# Side-chain swaps in a minibinder against the Cyn operon transcriptional activator

This site on the Cyn operon transcriptional activator from Pseudomonadota mixes nonpolar helical surface with acidic and basic side chains. A binder must cover the greasy parts while leaving nearby charges access to water or a polar partner. All structures and binding effects below were predicted, and none is an experimental finding.

Target sequence: MERLKRMSVFAKVVELGSFTAAARQLQMSVSSISQTVAKLEDDLQVKLLNRSTRSLGLTEAGKIYYQGCRRMLYEAPGGA

Starting binder: SPLSEEQLERYVNATYDIIKAKIKQFKKLLAIAKKLIRKIFGGSEDEEEIEAMIEEAAEIIAKILMKSMPKDVDAVLSQ

Modelled complex:
């Protein structure tokens, strides 16, 4: 279930557009959120997020991962 | 939805494996697209136009790869 947690953390960061907001909502430290995302990017061998300025953006690989997360979290089999 | 914990774990793992495979394919296809774009347009367009073409190619590649996601997950789960 570790993968489900990582997918959920990433999805929340994307949906809120903020590591700080996601950390607050998930009752985790910002450091834990950042480590979760970094570990995910290392496992996938690709950057999922751009943090080049003051805004948080998805890379195209990040969009692929996020779409998979949404299908798993919101479109689970048997949900219809 | 009444998925067992075991069924949910299988679904999550299958989804992750497919996402990982799609990202690997994305990286490979994008590398090929970058080479072709630069070969065809590198002498006639400035760098900003080349990067815009690459970004558009990346969007198209990602859309194509994700189109089969439900079928690919089902195939893994049926193994």
């Amino acid at each position: 279930m570790e993968r489900l947690k990582r997918m959920s953390v990433f999805a929340k960061v994307v949906e809120l557009g903020s590591f700080t907001a996601a950390a607050r909502q998930l009752q985790m430290s910002v450091s834990s959120i950042s480590q979760t995302v970094a570990k995910l990017e290392d496992d996938l061998q690709v950057k999922l997020l751009n943090r080049s300025t003051r805004s948080l953006g998805l890379t195209e690989a990040g969009k692929i991962y996020y779409q998979g997360c949404r299908r798993m979290l919101y479109e689970a089999p048997g949900g219809a | 939805s009444p998925l067992s914990e075991e069924q949910l774990e299988r679904y999550v793992n299958a989804t992750y494996d497919i996402i990982k495979a799609k990202i690997k394919q994305f990286k490979k296809l994008l590398a090929i697209a970058k080479k072709l774009i630069r070969k065809i347009f590198g002498g006639s367009e400035d760098e900003e136009e080349i990067e815009a073409m690459i970004e558009e190619a990346a969007e198209i590649i990602a859309k194509i790869l994700m189109k089969s996601m439900p079928k690919d997950v089902d195939a893994v789960l049926s193994q």

The 79-residue binder met the target mainly through two helices. Each mutant carried one swap in the binder and was compared with the baseline, the best design up to that point.

## Glu9 to Tyr

With Glu9 changed to Tyr, the binder was predicted to bind about as tightly as the baseline. Both side chains lay against target Met1 from the first helix, so an aromatic ring apparently added little. Glu9 was kept.

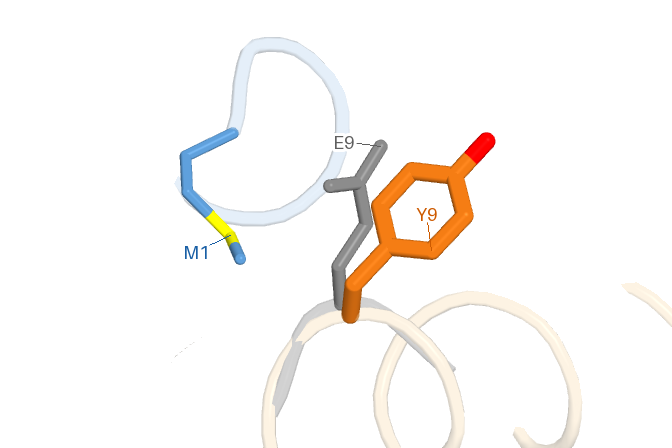
Glu9 to Tyr beside target Met1, with the old side chain gray, the new one orange and the target blue. Each close-up shows one of several predicted models, with close polar atoms joined by dashes; the discussion ignores those that don't recur across predictions.

## Ile23 to Thr

Swapping Ile23 to Thr gave far poorer predicted binding. From the first helix, isoleucine touched target Leu44, Val46 and Ile64, whereas threonine reached only Val46. A smaller, polar side chain probably filled this hydrophobic patch badly, and a new salt bridge from binder Asp17 to target Arg3 did not compensate. Ile23 stayed.

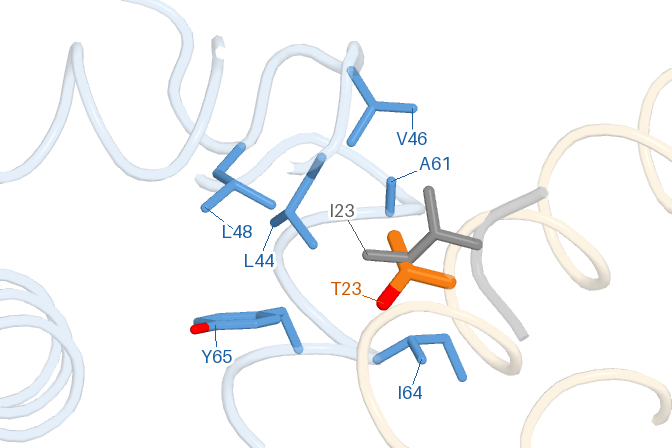
Ile23 to Thr among target Leu44, Val46, Ile64 and Tyr65.

## Ile40 to Lys

In the Ile40 to Lys mutant, the modelled interaction was strengthened. Neither first-helix residue made steady contact with the target, so the effect was presumably indirect. Elsewhere, binder Met66 gained contact with target Lys63 and a backbone hydrogen bond to Gln67, binder Met69 met target Ile64, and binder Glu59 no longer sat close to the like charge of target Glu60. This mutant became the baseline.

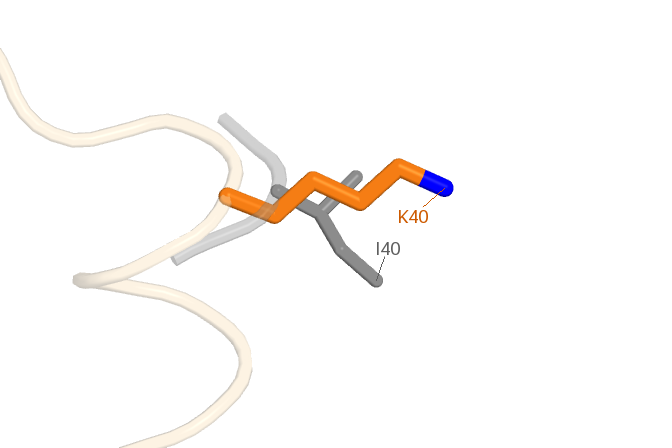
Ile40 to Lys, with the old binder laid onto the new pose and no target residue near enough to draw.

## Met66 to Trp

Changing Met66 to Trp was predicted to loosen binding. On the second helix, methionine lay against target Lys63, Ile64 and Gln67. Tryptophan instead touched Gln67, Gly68 and Arg71 and lost the backbone hydrogen bond, while binder Met69 left target Ile64. The rigid ring may have fitted less well than the flexible chain. Met66 was retained.

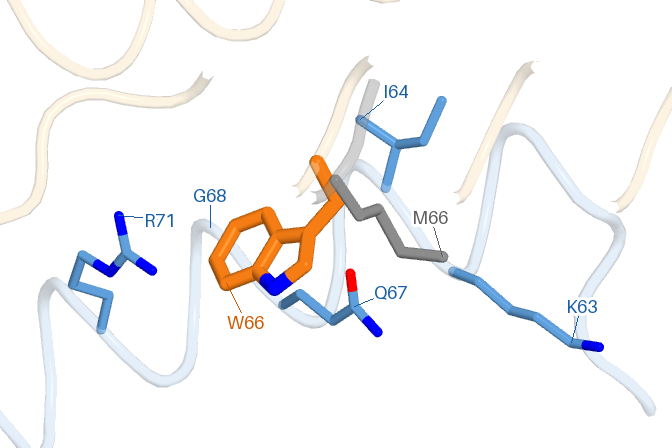
Met66 to Trp with target Lys63, Ile64, Gln67, Gly68 and Arg71.

## Glu9 to Asp

The Glu9 to Asp swap left predicted binding essentially unaffected and was not adopted. The shorter acid only grazed target Met1, suggesting that this contact mattered little.

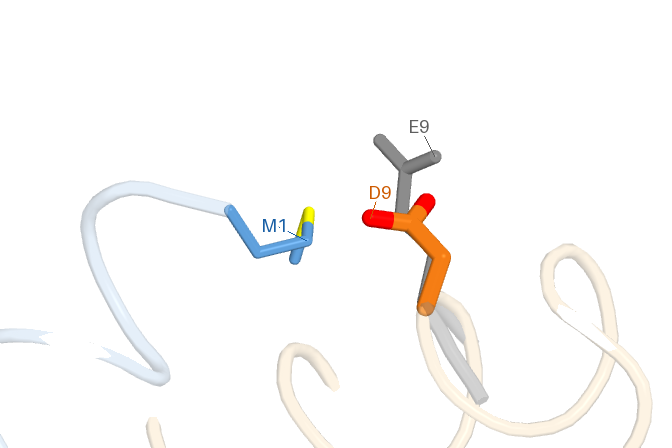
Glu9 to Asp beside target Met1.

## Ala58 to Leu

In the Ala58 to Leu mutant, the computed interaction was greatly weakened. Both second-helix residues touched target Glu60, so the contacts did not explain the loss. A larger nonpolar group may have been hard to accommodate beside this acid. Ala58 stayed.

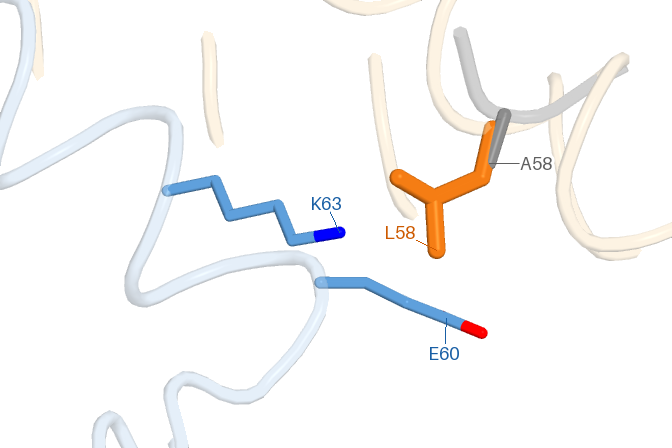
Ala58 to Leu near target Glu60 and Lys63, with the old binder laid onto the new pose.

## Ile23 to Phe

With Ile23 changed to Phe, predicted binding was much looser. Isoleucine had nestled among target Leu44, Val46, Ile64 and Tyr65, but the mutant could not be placed reliably. Given the threonine result, the patch probably required the right size and shape as well as hydrophobicity. Ile23 was again kept.

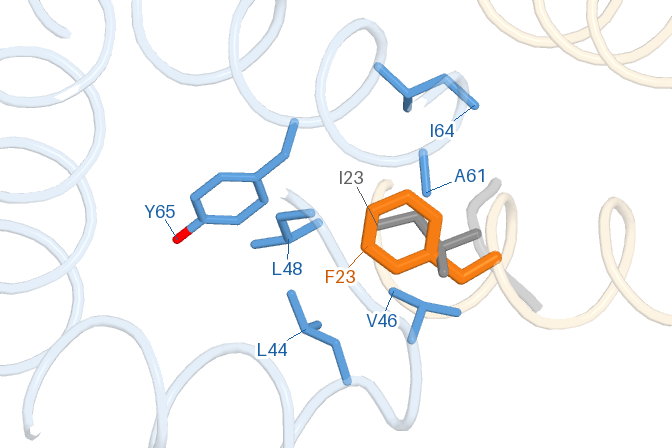
Ile23 to Phe with target Leu44, Val46, Ile64 and Tyr65.

## Lys27 to Arg

Swapping Lys27 to Arg gave poorer predicted binding. Lysine, on the first helix, touched target Val46 and donated a hydrogen bond to the backbone of Gln45. Arginine kept only the Val46 contact. Its broad guanidinium group may have suited this loop poorly, although the contacts did not establish the cause. Lys27 remained.

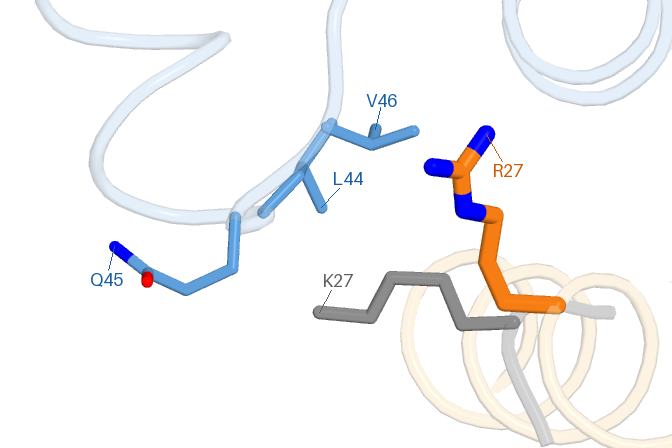
Lys27 to Arg beside target Leu44, Gln45 and Val46.

## Pro70 to Asp

In the Pro70 to Asp mutant, the predicted interaction was strengthened. Proline, on the second helix, had simply rested against target Arg71. Aspartate formed a salt bridge and a backbone hydrogen bond with that arginine, and also hydrogen-bonded to Gln67. Pairing with the positive charge probably helped, as might removing a proline from a helix. Binder Lys20 also gained a salt bridge to target Asp43. This mutant became the baseline.

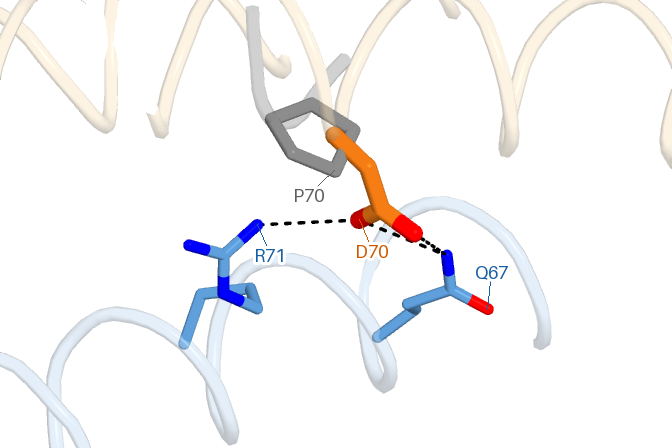
Pro70 to Asp with target Gln67 and Arg71.

## Asp74 to Asn

The Asp74 to Asn mutant was expected to bind much like the baseline. One helical turn beyond binder Asp70, a salt bridge to target Arg71 became a hydrogen bond. With Asp70 already pairing that charge, a neutral partner apparently sufficed. Asp74 was retained.

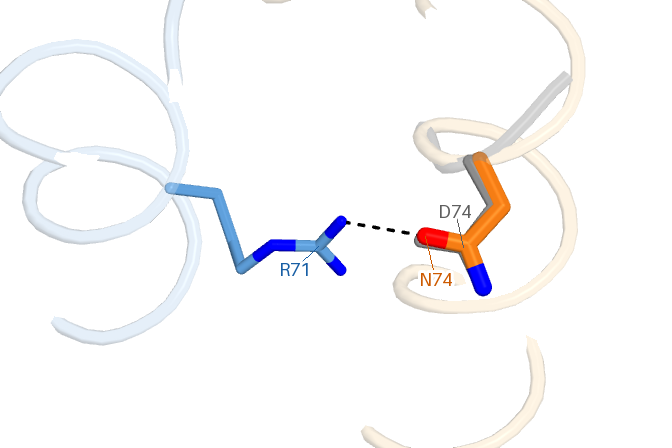
Asp74 to Asn beside target Arg71.

## Ala62 to Ser

Changing Ala62 to Ser had little effect on predicted binding. Serine kept this second-helix position against target Glu60 and Ile64 and added a hydrogen bond to Glu60. That bond may merely have replaced one to water, and the salt bridge from binder Lys20 was lost. Ala62 stayed.

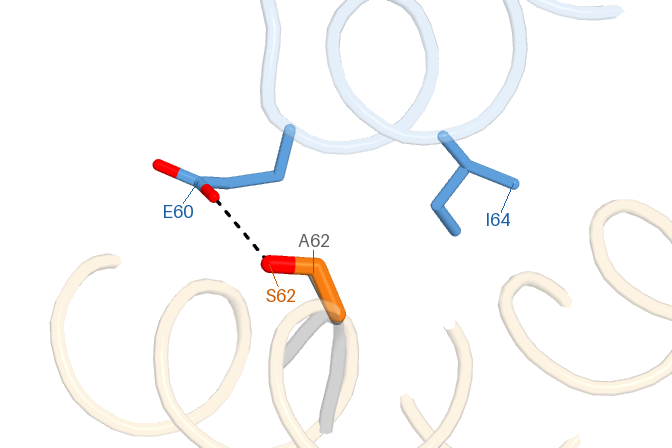
Ala62 to Ser with target Glu60 and Ile64.

## Tyr16 to Phe

In the Tyr16 to Phe mutant, the modelled interaction was preserved. The first-helix ring still lay against target Arg3 and Tyr65 but lost its Met7 contact and its hydrogen bond to Asp43. The hydroxyl therefore seemed dispensable. Tyr16 was kept.

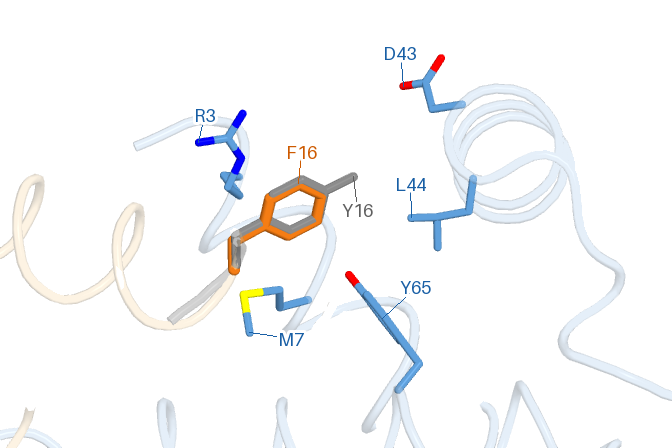
Tyr16 to Phe among target Arg3, Met7, Asp43 and Tyr65.

## Lys27 to Ser

With Lys27 changed to Ser, the binder was predicted to hold the target about as well. Baseline lysine hydrogen-bonded to the backbones of target Leu44 and Gln45, whereas serine only brushed Val46. Losing such bonds was thus unlikely to be the whole explanation for the arginine result. Serine was not carried forward.

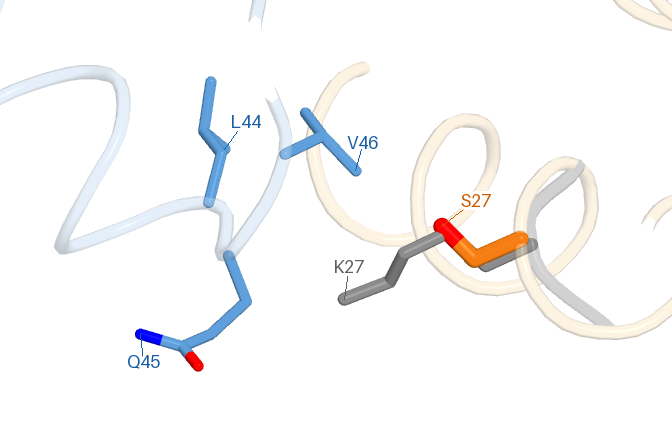
Lys27 to Ser beside target Leu44, Gln45 and Val46.

## Lys27 to Met

The Lys27 to Met swap left computed binding about the same. Methionine kept the contact with target Val46 without the hydrogen bonds, again suggesting that lysine's charged tip was optional. The baseline stood.

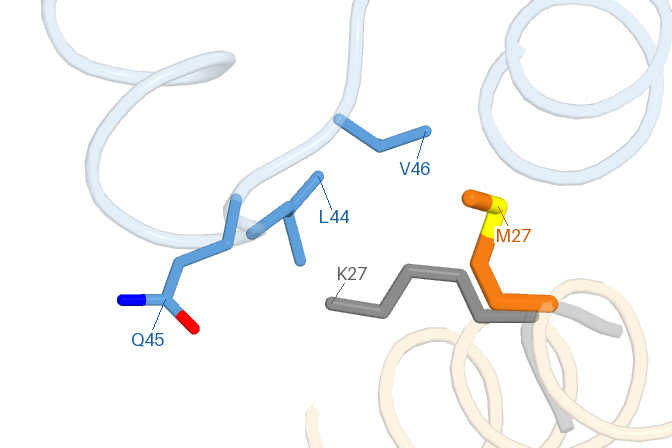
Lys27 to Met beside target Leu44, Gln45 and Val46.

## Leu77 to Met

In the Leu77 to Met mutant, the predicted interaction was maintained. Near the end of the second helix, the contact moved from target Ala76 to Glu75, apparently an even trade along this loop. Leu77 stayed.

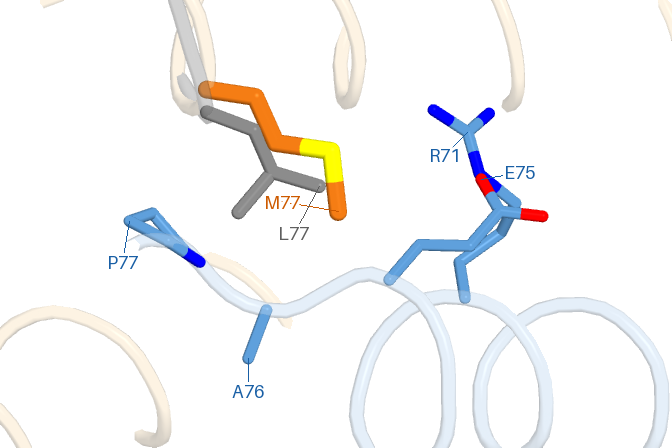
Leu77 to Met near target Glu75 and Ala76.

## Met69 to Gln

The Met69 to Gln mutant was predicted to bind about as tightly as the baseline. On the second helix, packing against target Ile64, Gln67 and Gly68 gave way to a hydrogen bond to the Ile64 backbone, which may have offset the loss. Met69 was retained.

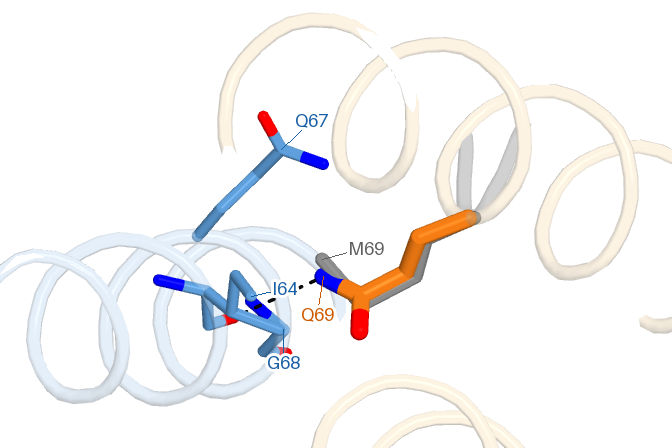
Met69 to Gln with target Ile64, Gln67 and Gly68.

## Met69 to Leu

Swapping Met69 to Leu left predicted binding essentially unchanged. Leucine touched target Gln67 and Gly68 but not Ile64, which binder Leu65 now contacted. As with glutamine, the position seemed to tolerate different side chains of similar size. Met69 stayed.

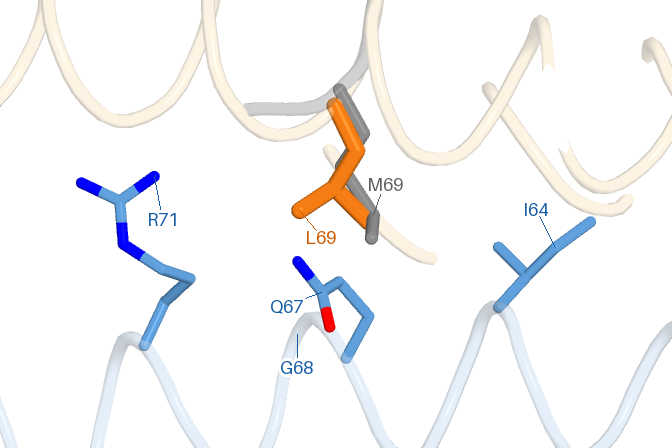
Met69 to Leu with target Ile64, Gln67, Gly68 and Arg71.

## The resulting design

The best design carried Ile40 to Lys and Pro70 to Asp. It was predicted to bind far better than the starting binder, with a confidently modelled interface.

Final binder: SPLSEEQLERYVNATYDIIKAKIKQFKKLLAIAKKLIRKKFGGSEDEEEIEAMIEEAAEIIAKILMKSMDKDVDAVLSQ

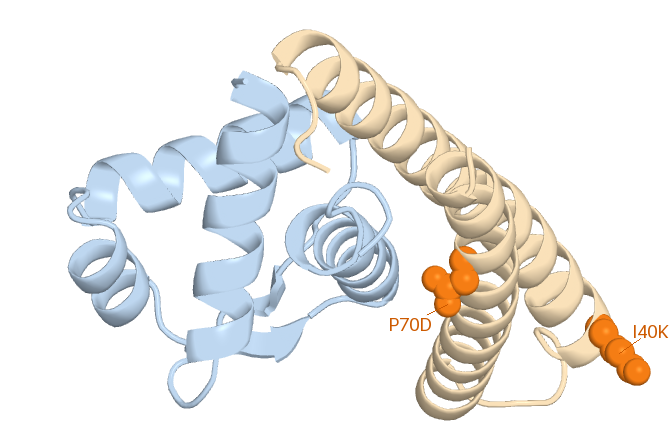
The final complex, with the target pale blue, the binder pale orange and the side chains that differ from the start as orange spheres.

## What this target wants from a binder

The predictions favored a medium-sized aliphatic side chain, isoleucine, at binder position 23, set among target Leu44, Val46, Ile64 and Tyr65. Binder Val12, Ile19 and Phe26 extended this nonpolar face but were not varied. On the second helix, the models preferred small alanine at 58 beside target Glu60, flexible methionine at 66 against Ile64, and aspartate at 70 facing Gln67 and Arg71. Lysine at 40 was favored without steadily touching the target.

Binder positions 9, 16, 62, 69, 74 and 77 accepted the swaps tried, and position 27 accepted serine or methionine, so an individual polar contact was not necessarily important. The predictions argued most strongly against threonine or phenylalanine at 23 and leucine at 58, and also against tryptophan at 66 and arginine at 27.